# Tuning an antibody against a GSU2403 family protein

The target is a GSU2403 family nucleotidyltransferase fold protein from Alphaproteobacteria.

Target sequence: AARMVAPDPRWFALQKLWMAAKPERAPQKQPKDRKQGIALLDAVWVAMRHYPLDEAFYETLPAALKPHFELWEANKPQRG

Starting Fv, each chain numbered sequentially: VH: EVQLVESGGGLVQPGGSLRLSCAASGFTFKNYRMHWVRQAPGKGLEWVASIYTGFNVPSYADSVKGRFTISADTSKNTAYLQMNSLRAEDTAVYYCARTDYNGDYEYFLPQGIDYWGQGTLVTVSS VL: DIQMTQSPSSLSASVGDRVTITCRASQSVVNYLAWYQQKPGKAPKLLIYSISYLQSGVPSRFSGSRSGTDFTLTISSLQPEDFATYYCQQHLDPSTFGQGTKVEIK

Computed backbone of the complex, before any changes:
């Protein structure tokens, strides 16, 4: 049977980080979107291991997103 | 205390090779962005290369692509710059440098380069 | 590559003067903009990161601001220890520095 393909949760998380960092936003920050993006990366890392958060994925990122991923990666939770 | 100590500079002929080292101490080397920045005598700063030590993924200035290789050995807390096919215009003081990623989860605040070594001189001359 | 055009190349000023240095980016750098101070024979020192945030230990007379792709470093009242060369840097990969501004005693 055909199934709906779920969106890639890694890309969804990065969209949240991208939206929070857009320079055209008012000086008020977008902490909700950023918090959601980081929380989703943590969840993927801990619980959704068929979506790798590795060097190959990192290399696909646009230049402006690489530091966001690096910050997450440097502070990521332990994997049980 | 964070320290970065460069070594390996010296005099080399055009077309030669040299390897620079940057020994880091006072922090866990893994999961930082390390940089090489150079400054020719009497000139401004030029970014050369960087590497994110979490994945050992490098990036290069166009002026050095294909000739220079940045690498990191997290077990030795050391970054390296392998310089091949050296030219007179590569003559410079080479600084090792670091970007810290201790950020605020509410905001993204890129830190820039917060620590620099003292530099090591590379002279490319006949 | 993103070009950083820094001006002026040099300036002369007296202690107590307000000094303004500008950098123009050839395209958006988001908030990946830092300012450095360098004294002769020394490594650069980070002054300001993320456009306007002072690095720890940097005096409050230093400030940074942005208007579009134009970035400004201001020293509100120049002190003797501020005579140095200043650089802006955009640090999206590949990173680029401005060409520098030498601040000299008048």
């Amino acid at each position: 049977a055909a199934r709906m393909v779920a969106p890639d949760p890694r890309w969804f998380a990065l969209q949240k980080l991208w939206m929070a960092a857009k320079p055209e936003r008012a000086p008020q920050k977008q902490p909700k979107d950023r918090k959601q993006g980081i929380a989703l990366l943590d969840a993927v890392w801990v619980a959704m291991r068929h979506y790798p958060l590795d060097e190959a994925f990192y290399e696909t990122l646009p230049a402006a997103l690489k530091p966001h991923f690096e910050l997450w990666e440097a502070n990521k939770p332990q994997r049980g | 205390e964070v320290q970065l100590v460069e070594s390996g500079g010296g005099l080399v002929q055009p077309g030669g090779s040299l390897r620079l080292s940057c020994a880091a101490s006072g922090f866990t080397f893994k999961n930082y962005r390390m940089h090489w920045v150079r400054q020719a005598p009497g000139k401004g700063l030029e970014w050369v290369a960087s590497i994110y030590t979490g994945f050992n993924v490098p990036s290069y200035a166009d002026s050095v692509k294909g000739r220079f290789t940045i690498s990191a050995d997290t077990s030795k807390n050391t970054a390296y710059l392998q310089m091949n096919s050296l030219r007179a215009e590569d003559t410079a003081v080479y600084y090792c440098a670091r970007t810290d990623y201790n950020g605020d989860y509410e905001y993204f605040l890129p830190q820039g380069i917060d620590y620099w070594g003292q530099g090591t001189l590379v002279t490319v001359s006949s | 590559d993103i070009q950083m055009t820094q001006s002026p190349s040099s300036l002369s000023a007296s202690v107590g003067d307000r000094v303004t240095i500008t950098c123009r980016a050839s395209q958006s750098v988001v908030n990946y903009l830092a300012w450095y101070q360098q004294k002769p024979g020394k490594a650069p020192k980070l002054l300001i990161y993320s456009i306007s945030y002072l690095q720890s230990g940097v005096p409050s007379r230093f400030s940074g601001s942005r208007s579009g792709t134009d970035f400004t470093l201001t020293i509100s009242s120049l002190q003797p220890e501020d005579f140095a060369t200043y650089y802006c840097q955009q640090h999206l990969d590949p990173s680029t520095f401005g060409q520098g501004t030498k601040v000299e005693i008048k």

All structures and binding effects here are computed predictions, with no experimental measurements behind them.

## Round 1: leucine in place of VH Tyr101, aspartate in place of VH Glu106

VH Tyr101 packs against target Pro67, Glu70 and Leu71 and hydrogen-bonds to Glu70, while VH Glu106 grazes target Pro31 and Arg34. Can shorter side chains serve?

Result: The variant ranks worse than the reference, the best design so far. The leucine packs only against target Glu70 and has no hydroxyl to bond with, a likely cost. The aspartate remains peripheral.

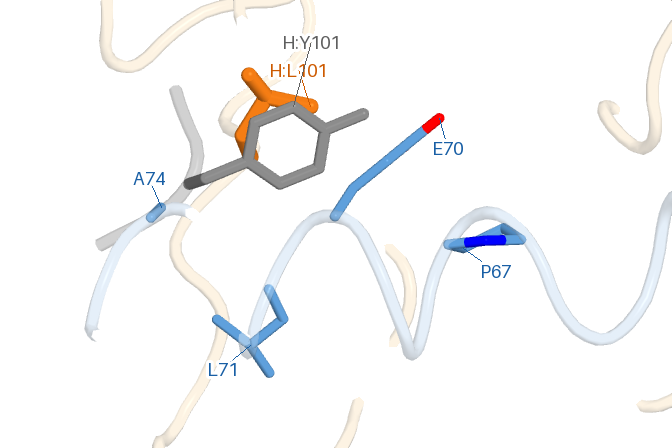
Leucine in place of VH Tyr101 near target Pro67, Glu70 and Leu71, with the old side chain gray, the new orange and target residues blue. In every panel, a dashed line is a polar contact in that particular model; a bond that most other predictions lack is treated as absent in the text.

## Round 2: tryptophan in place of VH Phe55, valine in place of VH Gly103, tyrosine in place of VH Phe108

VH Phe55 rests against target Asp54, Glu55, Tyr58, Phe69 and Glu73. VH Gly103 brushes target Leu71, and VH Phe108 covers Pro67, His68 and Leu71. Is there room for more bulk?

Result: The combination is predicted to be deleterious. No reliable complex emerges, so crowding is only a guess.

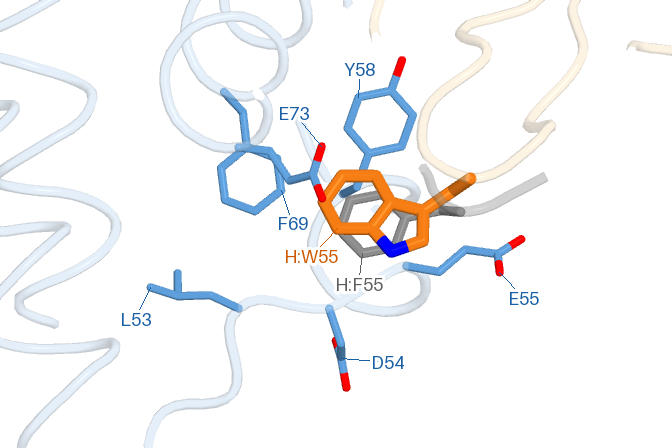
Tryptophan in place of VH Phe55 near target Tyr58 and Phe69.

## Round 3: valine in place of VH Phe55, glycine in place of VL Tyr32, glutamate in place of VL Leu92

VL Tyr32 bonds to the target's Ala64 backbone and touches Pro67; VL Leu92 also meets Ala64. Are they and the VH Phe55 ring dispensable?

Result: Predicted binding is greatly reduced, and placement becomes uncertain. Stripping nonpolar surface from both chains may explain it.

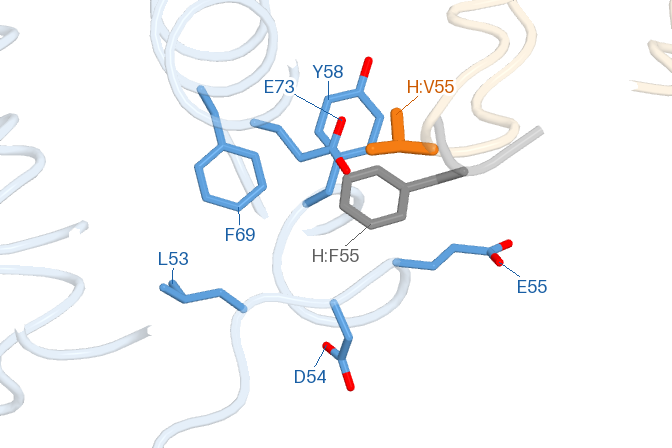
Valine in place of VH Phe55, overlaid on the earlier pose near target Tyr58 and Phe69.

## Round 4: lysine in place of VH Gly54

This CDR-H2 glycine hardly reaches target Glu73. What does a long, positive side chain do here?

Result: Predicted binding is improved, and this becomes the reference. The lysine packs against target Glu73 and forms a salt bridge with it. That pairing apparently outweighs the like charge of target Lys76 nearby and the loss of VH Tyr52's hydrogen bonds.

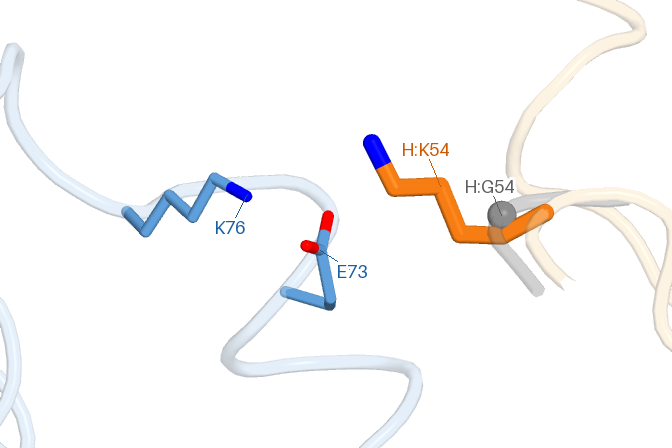
Lysine in place of VH Gly54 near target Glu73 and Lys76.

## Round 5: asparagine in place of VH Arg33

In CDR-H1, this arginine hydrogen-bonds to target Tyr58 and forms a salt bridge with Glu70. Will a neutral polar residue suffice?

Result: This single mutation is predicted to be severely damaging, leaving no dependable pose. Asparagine probably lacks both the reach and the charge required.

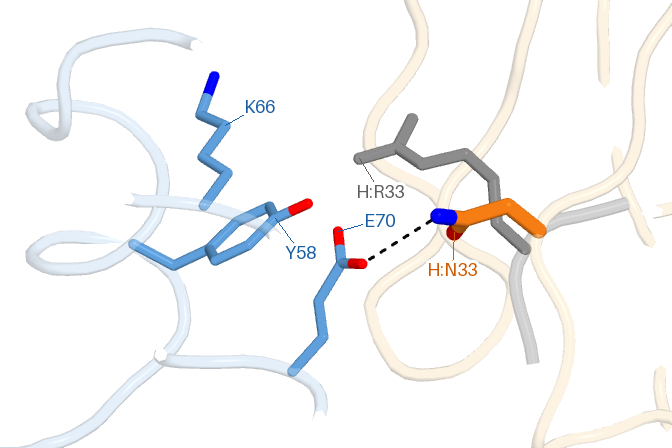
Asparagine in place of VH Arg33 near target Tyr58 and Glu70.

## Round 6: proline in place of VH Arg33, tyrosine in place of VH Phe55, arginine in place of VH Tyr107

VH Arg33 and VH Phe55 both meet target Tyr58, while VH Tyr107 skims Arg34. Can the positive charge move to CDR-H3?

Result: The variant ranks far worse and cannot be placed confidently. Losing the salt bridge to target Glu70 could be enough, as round 5 suggests.

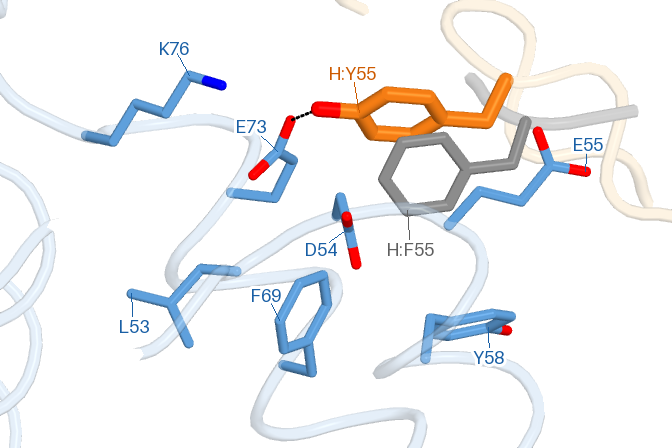
Tyrosine in place of VH Phe55 near target Tyr58 and Glu73.

## Round 7: valine in place of VH Lys54, valine in place of VL Leu92, tyrosine in place of VL Asp93

VH Lys54 pairs with target Glu73. In CDR-L3, VL Leu92 contacts target Ala63 and Ala64, and VL Asp93 grazes Ala63. How do uncharged replacements fare?

Result: Predicted binding is reduced. VH Val54 still touches target Glu73 but cannot form a salt bridge, and VL Val92 loses Ala64. Both losses may contribute; the tyrosine adds little contact.

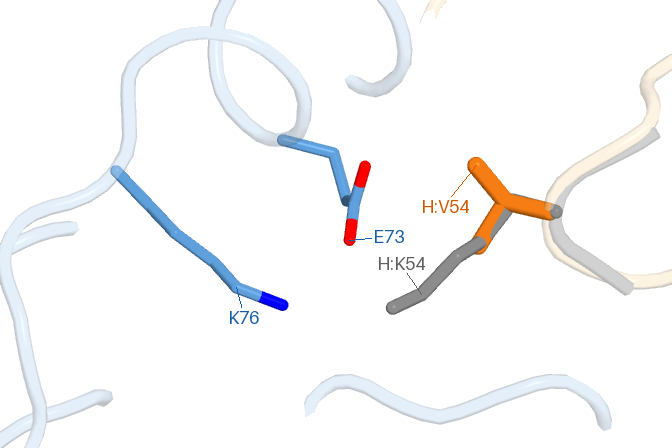
Valine in place of VH Lys54 near target Glu73 and Lys76.

## Round 8: asparagine in place of VH Tyr52, isoleucine in place of VH Tyr101, lysine in place of VH Tyr107

VH Tyr52 lies against target Tyr58 and Glu70, VH Tyr101 bonds to Glu70, and VH Tyr107 barely reaches Arg34. Do these rings matter?

Result: Together the mutations are predicted to be strongly deleterious, with no credible pose. Losing the aromatic packing around target Glu70 is one possible cause.

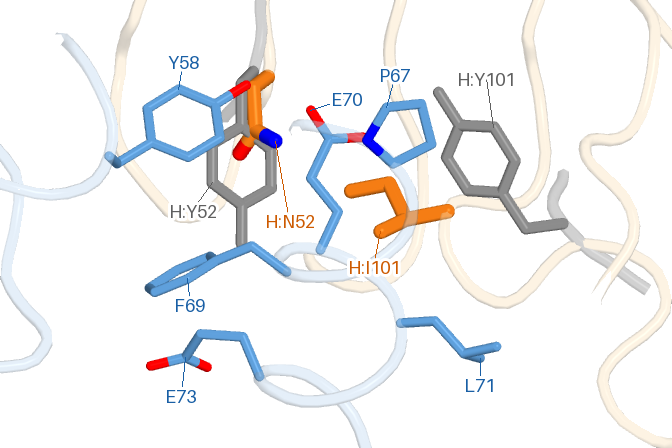
Isoleucine in place of VH Tyr101 and asparagine in place of VH Tyr52, overlaid on the earlier pose near target Glu70.

## Round 9: tyrosine in place of VH Arg33, alanine in place of VH Gly103

VH Arg33 engages target Tyr58 and Glu70; VH Gly103 sits just by Leu71. Can a hydroxyl-bearing ring substitute for arginine?

Result: The pair ranks far worse, and the pose is unresolved. Tyrosine can donate a hydrogen bond but cannot replace the charge, which probably matters more.

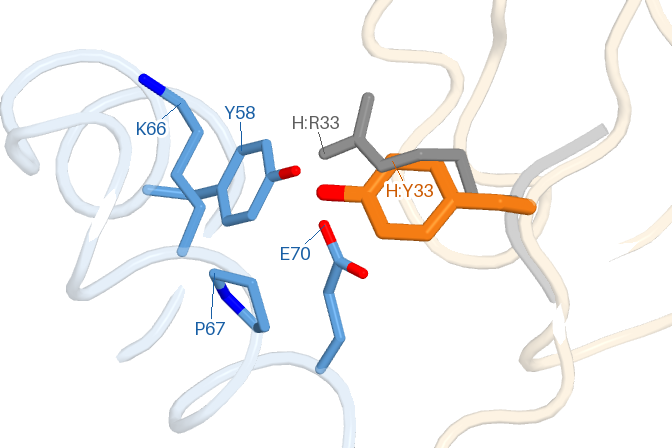
Tyrosine in place of VH Arg33, overlaid on the earlier pose near target Tyr58 and Glu70.

## Round 10: asparagine in place of VH Tyr52, tyrosine in place of VL Leu92, phenylalanine in place of VL Asp93

VH Tyr52 meets target Tyr58 and Glu70, and the VL residues face Ala63. What if aromatic bulk shifts between chains?

Result: Predicted binding is sharply reduced. Without a trustworthy structure, the lost ring and the added ones are all suspects.

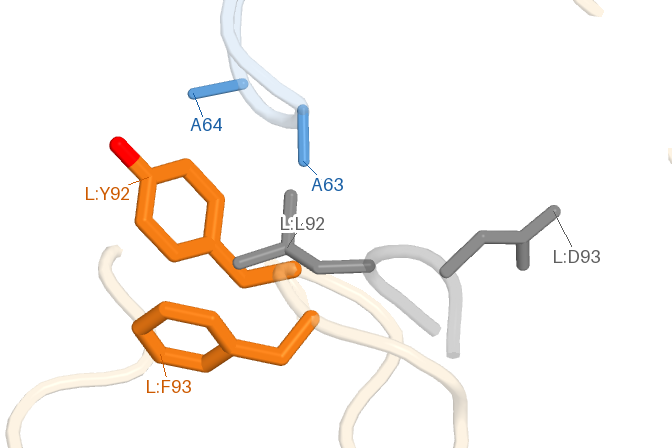
Tyrosine in place of VL Leu92 and phenylalanine in place of VL Asp93, overlaid on the earlier pose near target Ala63 and Ala64.

## Round 11: tyrosine in place of VH Arg33, asparagine in place of VH Tyr52

Both original residues contact target Tyr58 and Glu70. Can the ring change positions?

Result: The exchange is predicted to be highly damaging and yields no convincing complex. Again, the missing salt bridge may suffice to explain it.

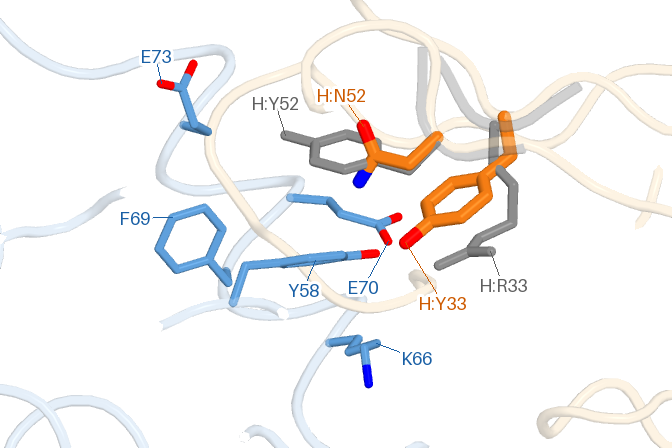
Asparagine in place of VH Tyr52 and tyrosine in place of VH Arg33, overlaid on the earlier pose near target Tyr58 and Glu70.

## Round 12: tyrosine in place of VH Phe55, asparagine in place of VH Tyr101, serine in place of VH Tyr107

VH Phe55 reaches target Phe69, VH Tyr101 holds Pro67 and Glu70, and VH Tyr107 brushes Arg34. Does more polarity suit these sites?

Result: This design ranks worse. VH Tyr55 bonds to target Glu73 but leaves Phe69, while VH Asn101 abandons Pro67 and Glu70 for Ala74 and Asn75. The serine stays marginal. The new bonds seemingly fail to repay the losses.

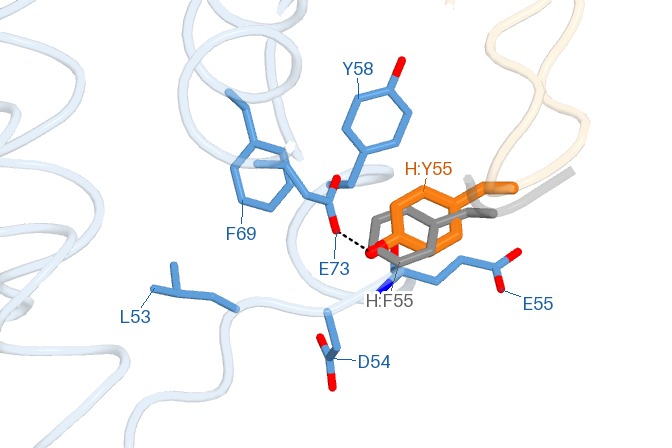
Tyrosine in place of VH Phe55 near target Phe69 and Glu73.

## Round 13: tryptophan in place of VH Tyr52, phenylalanine in place of VH Tyr101, glutamine in place of VH Glu106

Both tyrosines touch target Glu70, and VH Glu106 rests on Pro31. Are close chemical relatives interchangeable?

Result: Predicted binding is greatly reduced, with no secure placement. Phenylalanine cannot hydrogen-bond to target Glu70, though that loss is not tested alone.

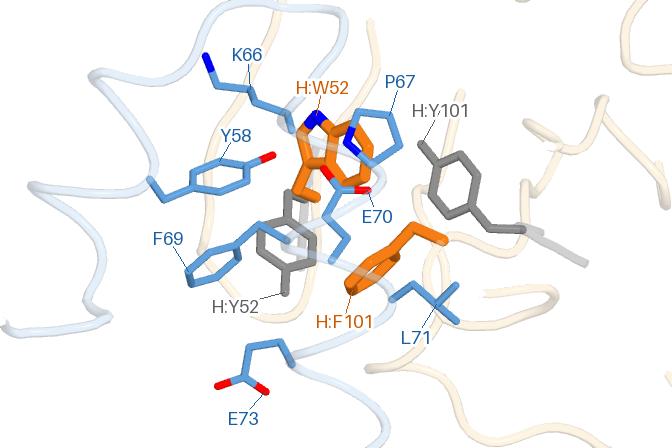
Tryptophan in place of VH Tyr52 and phenylalanine in place of VH Tyr101, overlaid on the earlier pose near target Glu70.

## Round 14: serine in place of VH Val57, aspartate in place of VL Val30, glycine in place of VL Asn31

VH Val57 packs against target Glu55, Tyr58 and Glu59. In CDR-L1, VL Val30 grazes target Trp18 and Ala64, and VL Asn31 has no stable contact. What happens when the valines turn polar?

Result: The set is predicted to be advantageous and becomes the reference. VH Ser57 hydrogen-bonds to target Glu59, VL Asp30 bonds to Trp18, and the glycine skims Ala21 and Pro23. The VH backbone at 106 and 107 also bonds to target Arg34. Better polar matching probably helps, but no mutation can be credited individually.

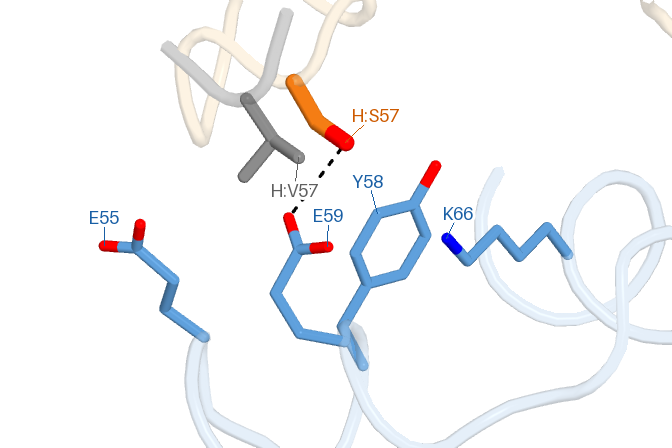
Serine in place of VH Val57 near target Glu55, Tyr58 and Glu59.

## Round 15: tyrosine in place of VH Phe108

This ring now sits among target Leu17, Arg34, Leu71 and Trp72. What does a hydroxyl change?

Result: The mutation is predicted to be neutral, so the reference stays. Tyrosine keeps those contacts, adds target Ile38 and bonds to the Trp72 backbone. The cost of burying a hydroxyl may cancel the gain.

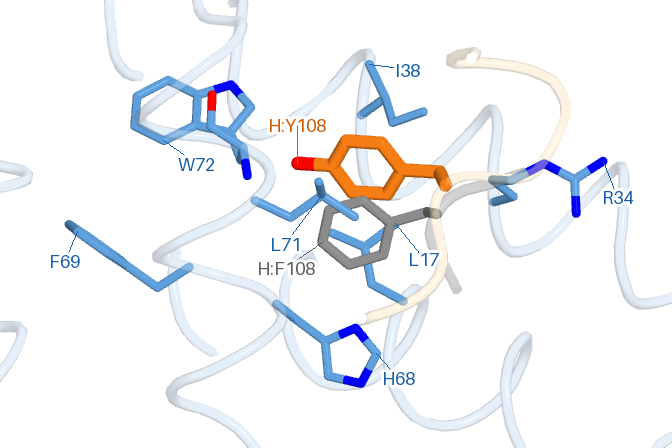
Tyrosine in place of VH Phe108 near target Leu17, Ile38 and Trp72.

## Round 16: tryptophan in place of both VH Tyr52 and VH Phe108

VH Tyr52 contacts target Tyr58 and Glu70, and VH Phe108 occupies the site beside Leu17 and Trp72. Do larger rings fit?

Result: The variant ranks worse. VH Trp52 adds target Phe69 and Glu73, but VH Trp108 packs only against His68 and Leu71, suggesting it is too large for the site.

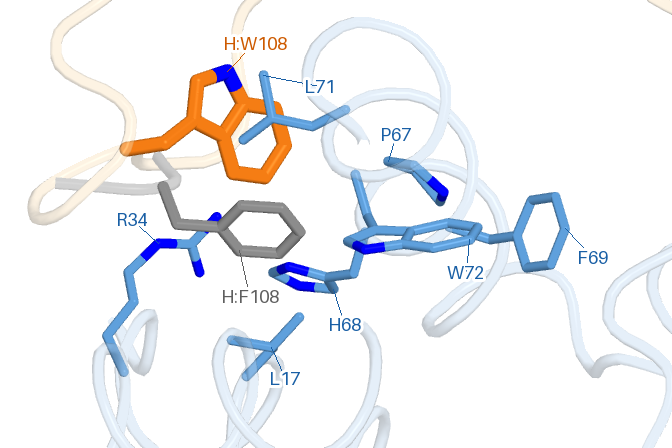
Tryptophan in place of VH Phe108 near target Leu17, His68, Leu71 and Trp72.

## Round 17: arginine in place of VH Tyr52, valine in place of VH Leu109

VH Tyr52 borders target Glu70, and VH Leu109 just reaches Leu71. Would that glutamate welcome another positive neighbor?

Result: The pair is predicted to be very damaging, and the pose is uncertain. Arginine might compete with VH Arg33, but no contacts are available to confirm this.

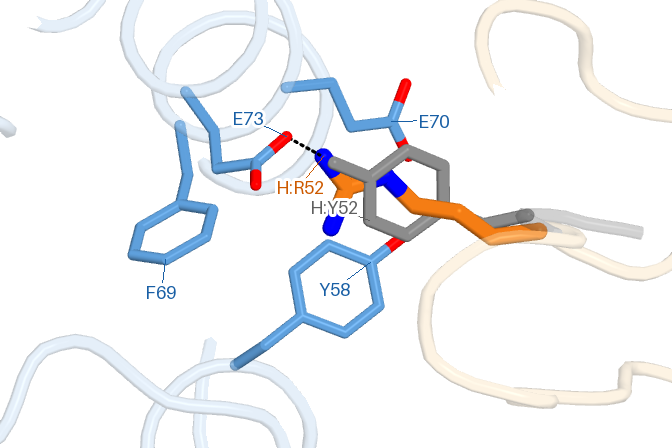
Arginine in place of VH Tyr52 near target Tyr58 and Glu70.

## Round 18: serine in place of both VH Asn56 and VH Tyr107

VH Asn56 has no consistent contact, and VH Tyr107 bonds to target Arg34 through its backbone. What does trimming them do?

Result: Predicted binding is improved, making this the reference. Neither serine holds a steady contact, though VH Phe108 gains target Asn75. The contacts do not clearly explain the improvement.

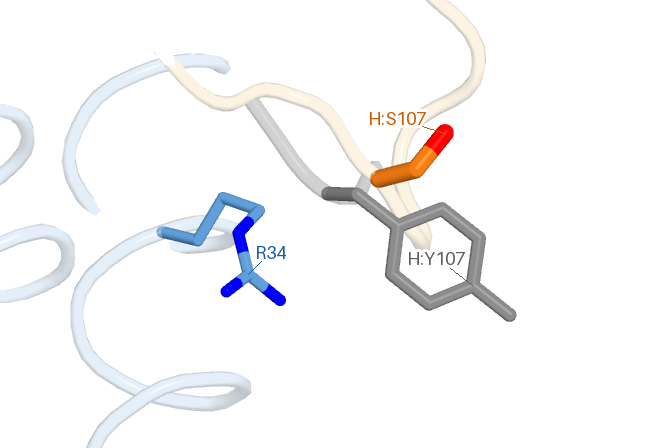
Serine in place of VH Tyr107 near target Arg34.

## What this target wants from a binder

The best design carries the mutations from rounds 4, 14 and 18 and ranks far better than the start, with a confidently predicted interface.

Final sequence: VH: EVQLVESGGGLVQPGGSLRLSCAASGFTFKNYRMHWVRQAPGKGLEWVASIYTKFSSPSYADSVKGRFTISADTSKNTAYLQMNSLRAEDTAVYYCARTDYNGDYESFLPQGIDYWGQGTLVTVSS VL: DIQMTQSPSSLSASVGDRVTITCRASQSVDGYLAWYQQKPGKAPKLLIYSISYLQSGVPSRFSGSRSGTDFTLTISSLQPEDFATYYCQQHLDPSTFGQGTKVEIK

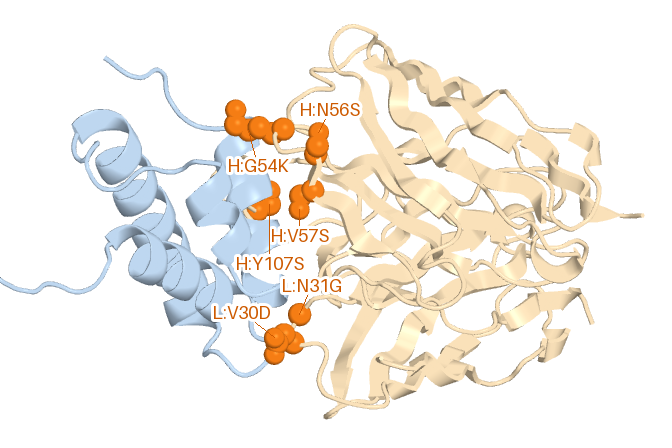
The final complex, target pale blue and binder pale orange, with mutated side chains as orange spheres.

The predictions favor positive charge facing the target's acidic helix: VH Arg33 for Glu70 and VH Lys54 for Glu73, the best-supported choices because each position is mutated alone. They also favor keeping VH Tyr52, VH Phe55 and VH Tyr101 around target Tyr58, Phe69 and Glu70. VH 108 suits phenylalanine or tyrosine against target Leu17, Leu71 and Trp72.

At the edges, the favored design pairs VH Ser57 with target Glu59 and VL Asp30 with Trp18, and retains VL Tyr32 and VL Leu92 over Ala64.

The predictions argue most firmly against replacing VH Arg33. Shrinking the central aromatic residues or enlarging them to tryptophan also looks unfavorable, although that evidence comes only from combined mutations.